The target was a subtilisin inhibitor domain-containing protein from Pseudonocardiaceae.

Target sequence: MNASAAGTRSTDSPGFAAGSQLFLTVGKGTGNTPLGAVRTLTCDPDGGSHPHATKACDRLREVDGDFSKLQPKNNPVCPTLWSPVTVTAIGTWKGRSIGPWQKTYENKFCLHAATNPVFEF

Starting minibinder sequence: YADVEDFQRPENLGLVLDILRGLRAFRRRVAAAKADATSGEDRSHNERMLAQLNQMIRFFEEVRPEILKRMARRAATGQ

The two are predicted to dock like this:
């Protein structure tokens, strides 16, 4: 049996080919509650549902997909406000598995200072 | 930045289904990688990924009935 697209589109199912594909979440509070926002991010080629896909991919390229290295380099503005947000990442980076990775920030401004634009959605 | 995405809004049904499709596809790939793993470290890593993926999938599977509830409420009260 030769499906009408067997030779041209049979590779649709592997959305996680040799490139990079990530499921990123931002949630209010502490813990693993993805009820806030969820985005897909693909890199090389850059895309997904992330509103800043190329810039997010560029930021991750600076750290070669190591989310634990997402740190501000300059004097960040991070107010003393307790309104915690928790982010997660899981997926692949250049074919290698990423995560599960999770981190809680005191508030979204502290998240922004450390990770922008990776979790700016 | 996005403040909060209310996935339970009826307008997000398509997005929720697309996210579930992607998560389930990735879960199948990780399960296959676990079955093919030749080291305990790789197997343990894939187990951790499956645990997180299962948790995410359960969350979105619970979102769909809440979307249906809001669609029914909208039809009864606003239509």
């Amino acid at each position: 049996m030769n499906a009408s697209a067997a030779g041209t589109r049979s590779t649709d199912s592997p959305g996680f080919a040799a490139g990079s594909q990530l499921f990123l979440t931002v949630g209010k509070g502490t813990g693993n509650t993805p009820l806030g926002a969820v985005r897909t991010l693909t890199c090389d080629p850059d895309g997904g549902s992330h509103p800043h896909a190329t810039k997010a991919c560029d930021r991750l390229r600076e750290v070669d997909g190591d989310f634990s290295k997402l740190q501000p380099k300059n004097n960040p503005v991070c107010p003393t406000l307790w309104s915690p947000v928790t982010v997660t990442a899981i997926g692949t980076w250049k074919g290698r598995s990423i995560g599960p990775w999770q981190k809680t920030y005191e508030n979204k401004f502290c998240l922004h200072a450390a990770t922008n634009p990776v979790f700016e959605f | 930045y996005a403040d909060v995405e209310d996935f339970q809004r009826p307008e997000n049904l398509g997005l929720v289904l697309d996210i579930l499709r992607g998560l389930r596809a990735f879960r199948r790939r990780v399960a296959a990688a676990k079955a093919d793993a030749t080291s305990g470290e790789d197997r343990s890593h894939n187990e951790r990924m499956l645990a997180q993926l299962n948790q995410m999938i359960r969350f979105f599977e619970e979102v769909r009935p809440e979307i249906l509830k809001r669609m029914a409420r909208r039809a009864a009260t606003g239509q």

All structures and outcomes described here were computed predictions, not measurements, and real binding may differ.

Bearing p.Asp3Gln, p.Arg29Ile and p.Arg48Tyr, the binder was predicted to bind far less strongly than the starting design. Its loop residue Asp3 had grazed target Lys28, while Arg29 in helix 2 and Arg48 in helix 3 had rested on target Phe16 and Pro100, respectively. The variant could not be placed reliably on the target. The long, flexible arginines may have covered those rings better than their replacements could, but no change was tested alone.

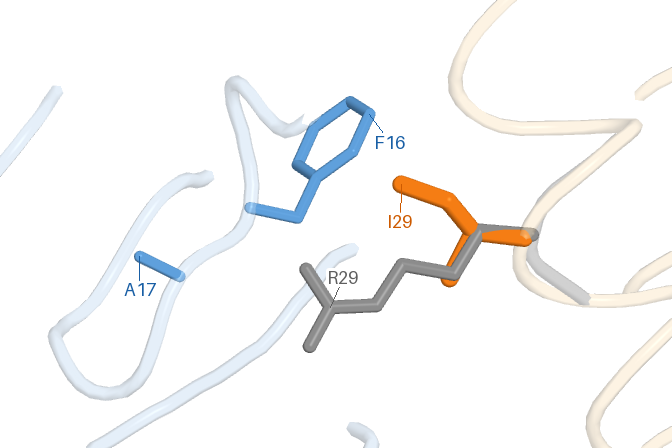
The p.Arg29Ile change near target Phe16 and Ala17, overlaid on the earlier pose, with the old side chain gray, the new one orange and target residues blue. Each close-up shows one of several predicted models, with close polar atoms joined by dashes; some don't hold up in repeat predictions, and the text doesn't count them.

What p.Gln52Met did to predicted binding was weaken it. In the starting design, still the running best, Gln52 of helix 3 lay against target Ile90 and Pro100; with methionine, no dependable arrangement emerged. Methionine has a similar reach but lacks the amide, so a polar tip may have mattered despite the nonpolar neighbors.

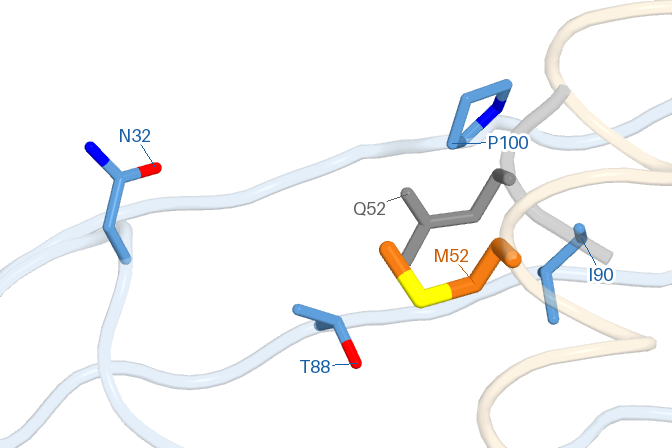
The p.Gln52Met change among target Asn32, Thr88, Ile90 and Pro100.

With p.Gly22Asn, p.Leu23Glu and p.Phe60Val, modelled binding suffered badly. In binder helix 2, Gly22 had skimmed target Phe23 and Leu23 had pressed against it, while Phe60 in helix 3 had covered target Val38. The variant's position was uncertain. Putting a charged glutamate against an aromatic strand residue was a plausible cost, though inseparable from the other changes.

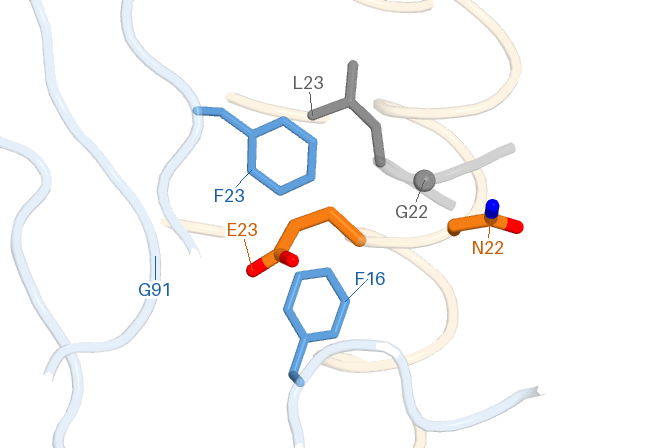
The p.Leu23Glu and p.Gly22Asn changes, overlaid on the earlier pose, with target Phe16, Phe23 and Gly91.

Taken together, p.Val4Ile, p.Phe7Leu and p.Gln52Leu appeared to disfavor binding strongly in the prediction, which gave no trustworthy complex. In binder helix 1, Val4 had met target Lys28, and Phe7 had spanned target Gly36, Ala37 and Val38. Leucine may have covered that stretch less well than a flat ring, and binder position 52 again lost its amide.

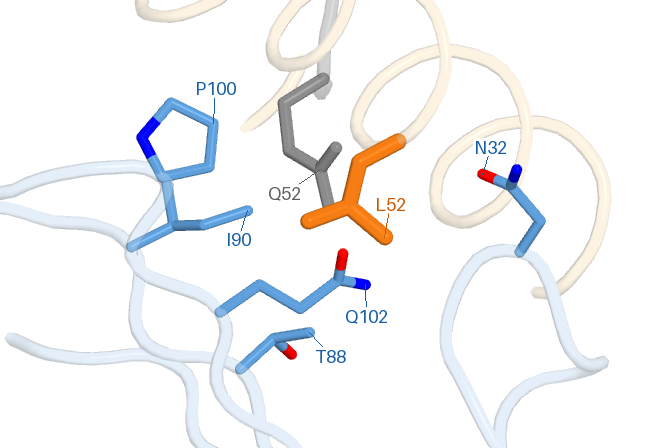
The p.Gln52Leu change with target Thr88, Ile90, Pro100 and Gln102.

The interaction made by the p.Tyr1Gln, p.Gly22Leu and p.Phe60Leu variant was computed to lose much strength against the running best. The binder's terminal Tyr1 had leaned on target Lys108, its Gly22 had bordered target Phe23, and its Phe60 had sat on target Val38. Leucine in place of glycine could have crowded the interface, but without a settled structure the cause stayed open.

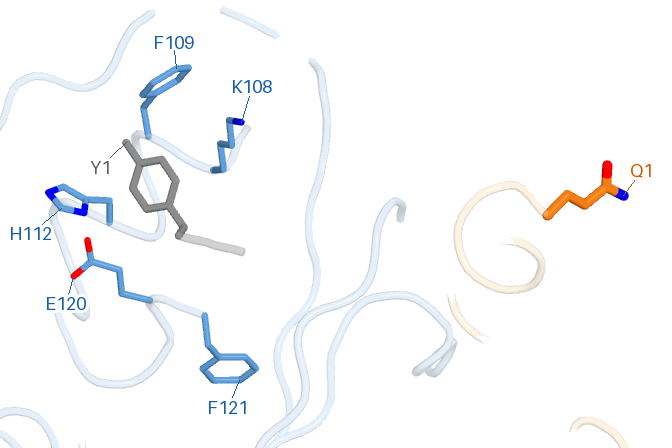
The p.Tyr1Gln change, superimposed on the earlier pose, near target Lys108, Phe109, His112 and Phe121.

The complex formed with the binder bearing p.Phe7Tyr, p.Phe26Trp and p.Gln52Phe was predicted to be far looser than with the running best, and its geometry was unresolved. Phe26 in binder helix 2 had nestled among target Phe16, Phe23, Gly91 and Thr92, where tryptophan may have been too large. All three changes enlarged side chains already touching the target, so any could have contributed.

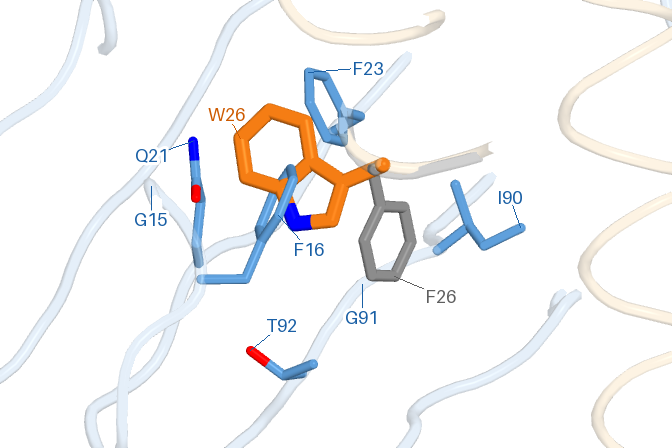
The p.Phe26Trp change, overlaid on the earlier pose, among target Phe16, Phe23, Gly91 and Thr92.

Bearing the p.Phe59Leu substitution, the binder was expected to bind more strongly. This helix 3 position lay against target Leu35 both before and after, so an aliphatic side chain could evidently maintain that nonpolar loop contact. The shared contact did not explain the gain. This variant became the running best.

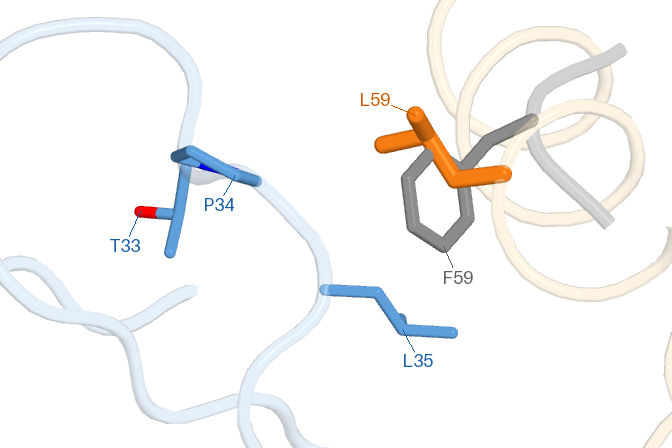
The p.Phe59Leu change beside target Thr33, Pro34 and Leu35.

What p.Tyr1Thr, p.Ser39Leu and p.Met49Val did to computed binding was weaken it greatly, leaving no credible placement. In the running best, Tyr1 touched target Val26, Val85 and Lys108 and hydrogen-bonded to target His112. Binder Met49 in helix 3 reached target Ile90 and Pro100, whereas the binder's loop residue Ser39 had no consistent partner. The shorter side chains at positions 1 and 49 may have fallen short of those surfaces.

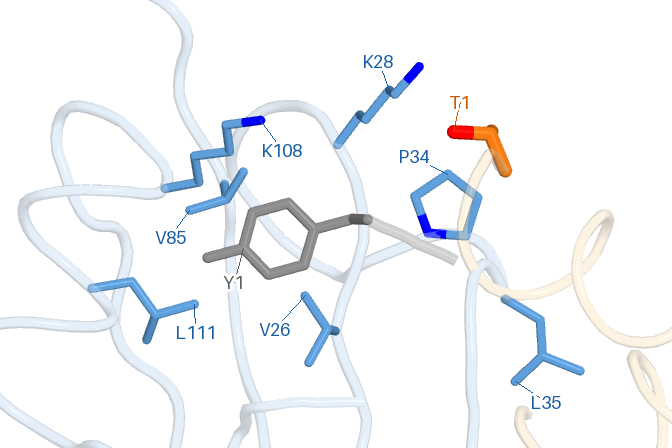
The p.Tyr1Thr change, set on the earlier pose, with target Val26, Lys28, Val85 and Lys108.

With p.Tyr1Met, p.Leu23Phe and p.Asp42Tyr, predicted binding suffered severely, and the binder found no well-defined position. Its Asp42 in helix 3 had made no lasting contact. Losing the binder's Tyr1 interactions, or wedging a ring against target Phe23 where leucine had fitted, therefore seemed the likelier explanations.

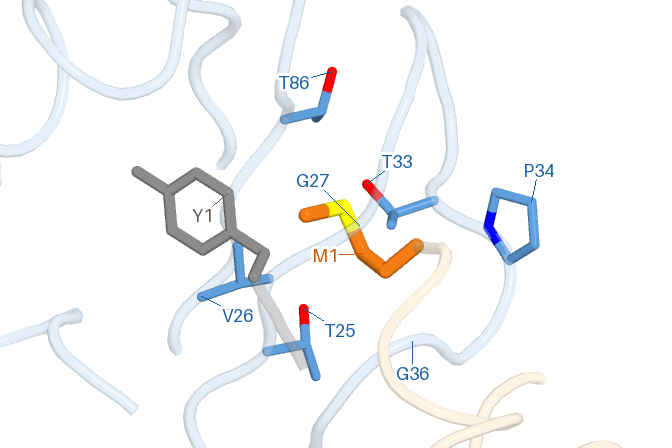
The p.Tyr1Met change, overlaid on the earlier pose, near target Thr25, Val26, Gly27 and Pro34.

Taken as a set, p.Leu15Met, p.Leu59Phe and p.Phe60Leu appeared to favor binding strongly in the model. Leu15 in binder helix 2 had only brushed target Arg39 and Ser49, and the longer methionine settled against both. The binder's restored Phe59 extended from target Leu35 to Gly36, Ala37 and Val38, while its Leu60 kept target Val38 and gave up Leu35. Elsewhere, binder Ile19 gained target Thr40, and binder Met56 gained target Phe23 and Ile90. Binder Tyr1, Phe26 and His45 lost their packing against target Val85, Ile90 and Ser97, respectively.

A smaller residue at binder position 60 may have made room for the neighboring ring, which would explain why leucine had been preferred at 59 while Phe60 was present. Still, p.Phe60Leu had also appeared in a much poorer variant, and no single change could be credited. All three were carried forward.

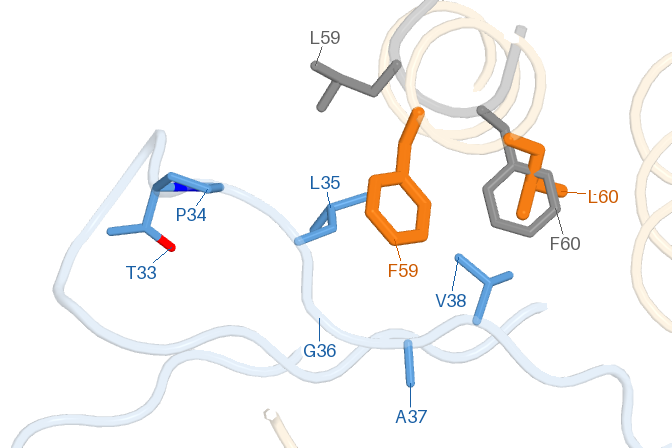
The p.Leu59Phe and p.Phe60Leu changes along target Leu35, Gly36, Ala37 and Val38.

The interaction made by the p.Phe7Leu, p.Leu23Arg and p.Phe26Tyr variant lost a great deal of predicted strength against the new running best, with no reliable binding mode. Binder Phe7 had covered target Ala37 and Val38, and binder Leu23 and Phe26 had shared target Phe23. Both charges had now fared poorly at binder position 23, consistent with a nonpolar site, although always alongside other changes.

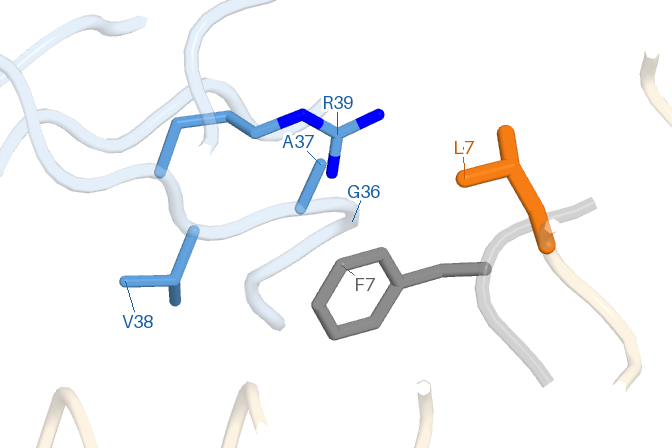
The p.Phe7Leu change, superimposed on the earlier pose, beside target Gly36, Ala37, Val38 and Arg39.

The complex with the binder bearing p.Ile19Gln, p.Phe26Leu and p.Arg29Trp, all in helix 2, was expected to be much looser than with the running best. Binder Ile19 had contacted target Val38, Thr40 and Ser49; glutamine stayed against Val38 and hydrogen-bonded to its backbone and to Ser49, but left Thr40. Binder Leu26 kept target Phe23 and added Phe16 while losing Gly91 and Thr92. Binder Trp29 retained target Phe16 and added Ser13. The new hydrogen bonds perhaps failed to repay the lost packing and the cost of stripping water from an amide.

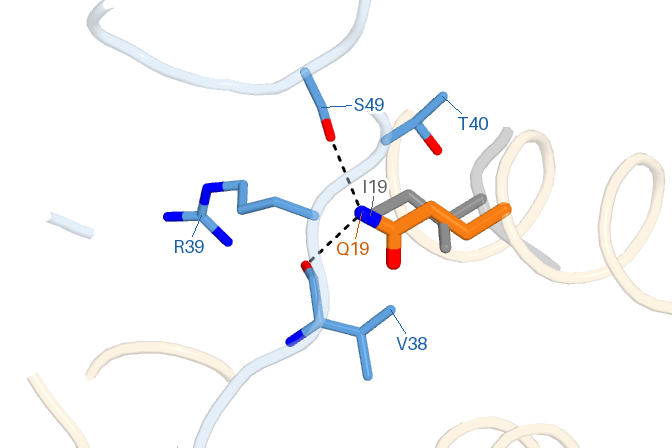
The p.Ile19Gln change with target Val38, Arg39, Thr40 and Ser49.

Bearing p.Val4Asn, p.Gly22Tyr and p.Leu23Phe, the binder was modelled as binding far less strongly and could not be positioned with confidence. Its Val4 had made only glancing contact with target Leu35 and Gly36. Its Gly22 and Leu23 had both faced target Phe23, where two added rings may have held helix 2 away from the strand.

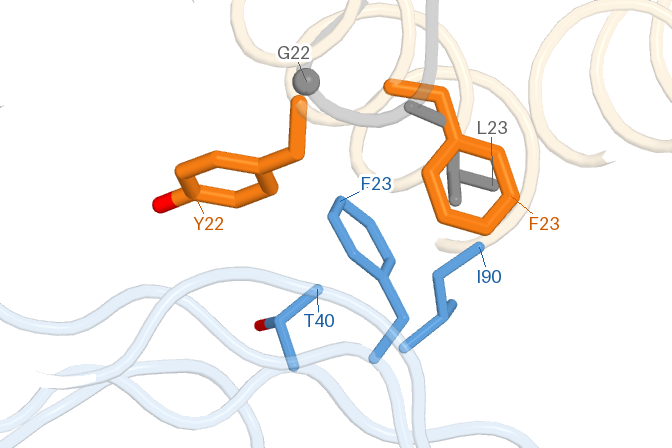
The p.Gly22Tyr and p.Leu23Phe changes near target Phe23, Thr40 and Ile90.

What p.Gln55Arg did to predicted binding was leave it essentially as it was. Gln55 in binder helix 3 had lightly touched target Thr33 and Leu35, and arginine formed a hydrogen bond to the Thr33 backbone. Water competes for such bonds, which may explain why this one brought no clear benefit. The change was not kept.

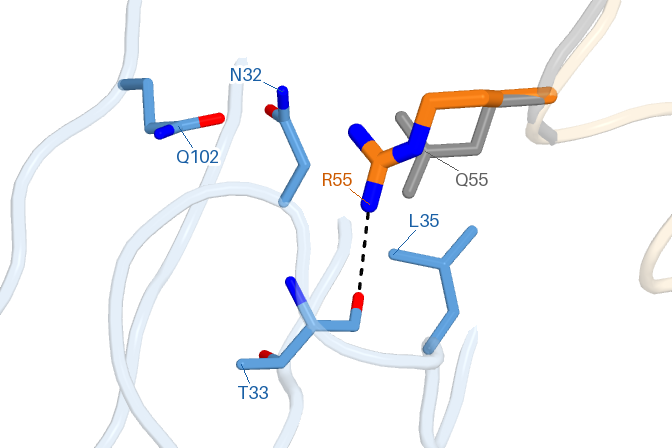
The p.Gln55Arg change beside target Asn32, Thr33, Leu35 and Gln102.

As for p.Leu53Ile, computed binding was largely unaffected. Leu53 in binder helix 3 had rested on target Ile90, which isoleucine scarcely reached. Meanwhile, binder Arg29 gained a hydrogen bond to target Gln21, and binder Phe26 lost target Thr92. These shifts may have offset one another, and the running best retained leucine.

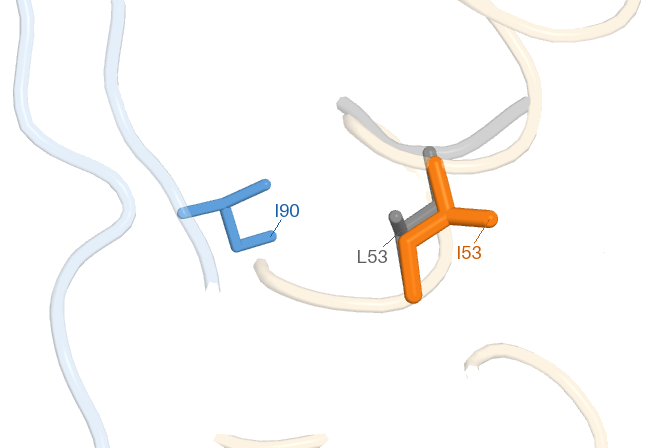
The p.Leu53Ile change next to target Ile90.

Taken together, p.Tyr1Gly, p.Phe7Tyr and p.Met56Ile appeared to favor binding in the prediction. Binder Tyr1 had by now only grazed target Ala37 and Phe121; glycine made a backbone-to-backbone hydrogen bond with Phe121, and binder Ala2 came to rest on target Lys28. Binder Tyr7 preserved the ring's contacts with target Ala37 and Val38 and added a hydrogen bond to the Val38 backbone. In helix 3, binder Ile56 kept target Thr25 and exchanged Phe23 and Ile90 for Val38.

Adding hydrogen bonds while retaining the ring's packing may have helped. However, p.Phe7Tyr had earlier been part of a much poorer variant, so the gain could be assigned only to the combination, which was kept.

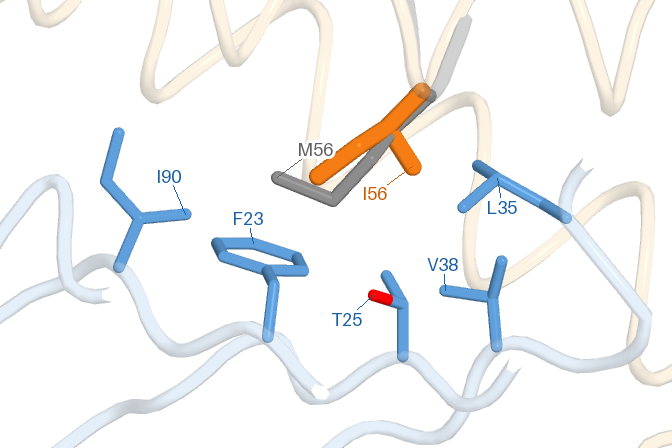
The p.Met56Ile change among target Phe23, Thr25, Leu35, Val38 and Ile90.

That variant was the best overall, differing from the start by p.Tyr1Gly, p.Phe7Tyr, p.Leu15Met, p.Met56Ile and p.Phe60Leu. It was predicted to bind far more strongly than the starting design, through a confidently modelled interface.

Final sequence: GADVEDYQRPENLGMVLDILRGLRAFRRRVAAAKADATSGEDRSHNERMLAQLNQIIRFLEEVRPEILKRMARRAATGQ

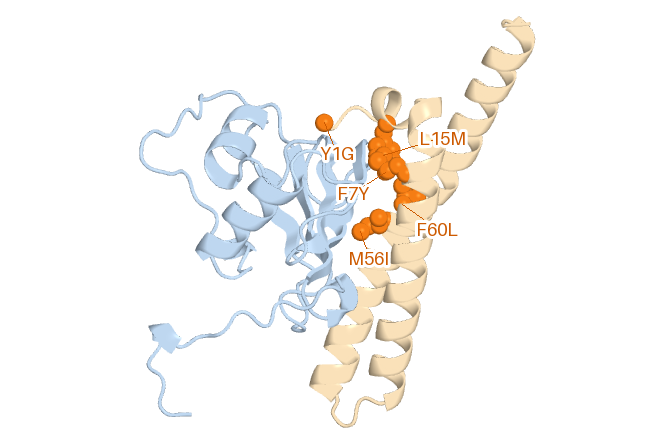
The whole final complex, with the target pale blue, the binder pale orange and side chains that differ from the start as orange spheres.

The predictions favored a binder that covered the target's strand residues Phe23, Val38 and Ile90 with closely fitting, mostly nonpolar side chains. Around target Val38, this meant rings at binder positions 7 and 59 and branched aliphatic residues at 19, 56 and 60, with 59 and 60 best considered as a pair. Binder Leu23 and Phe26 covered target Phe23, binder Met49 and Leu53 covered target Ile90, and the binder's flexible Met15 reached target Arg39 and Ser49. Hydrogen bonds complemented this packing, from binder Gly1, Tyr7, His45 and Gln52 to target Phe121, Val38, Ser97 and Thr88, respectively.

The predictions disfavored replacing the binder's Gln52 with a nonpolar residue. Less conclusively, because the changes came in groups, they argued against charge or an aromatic ring at binder position 23, anything larger than glycine at 22, leucine at 7, and substitutes for Phe26. An extra hydrogen bond was not enough by itself, and the favored design combined such bonds with continued coverage of the target's nonpolar strands.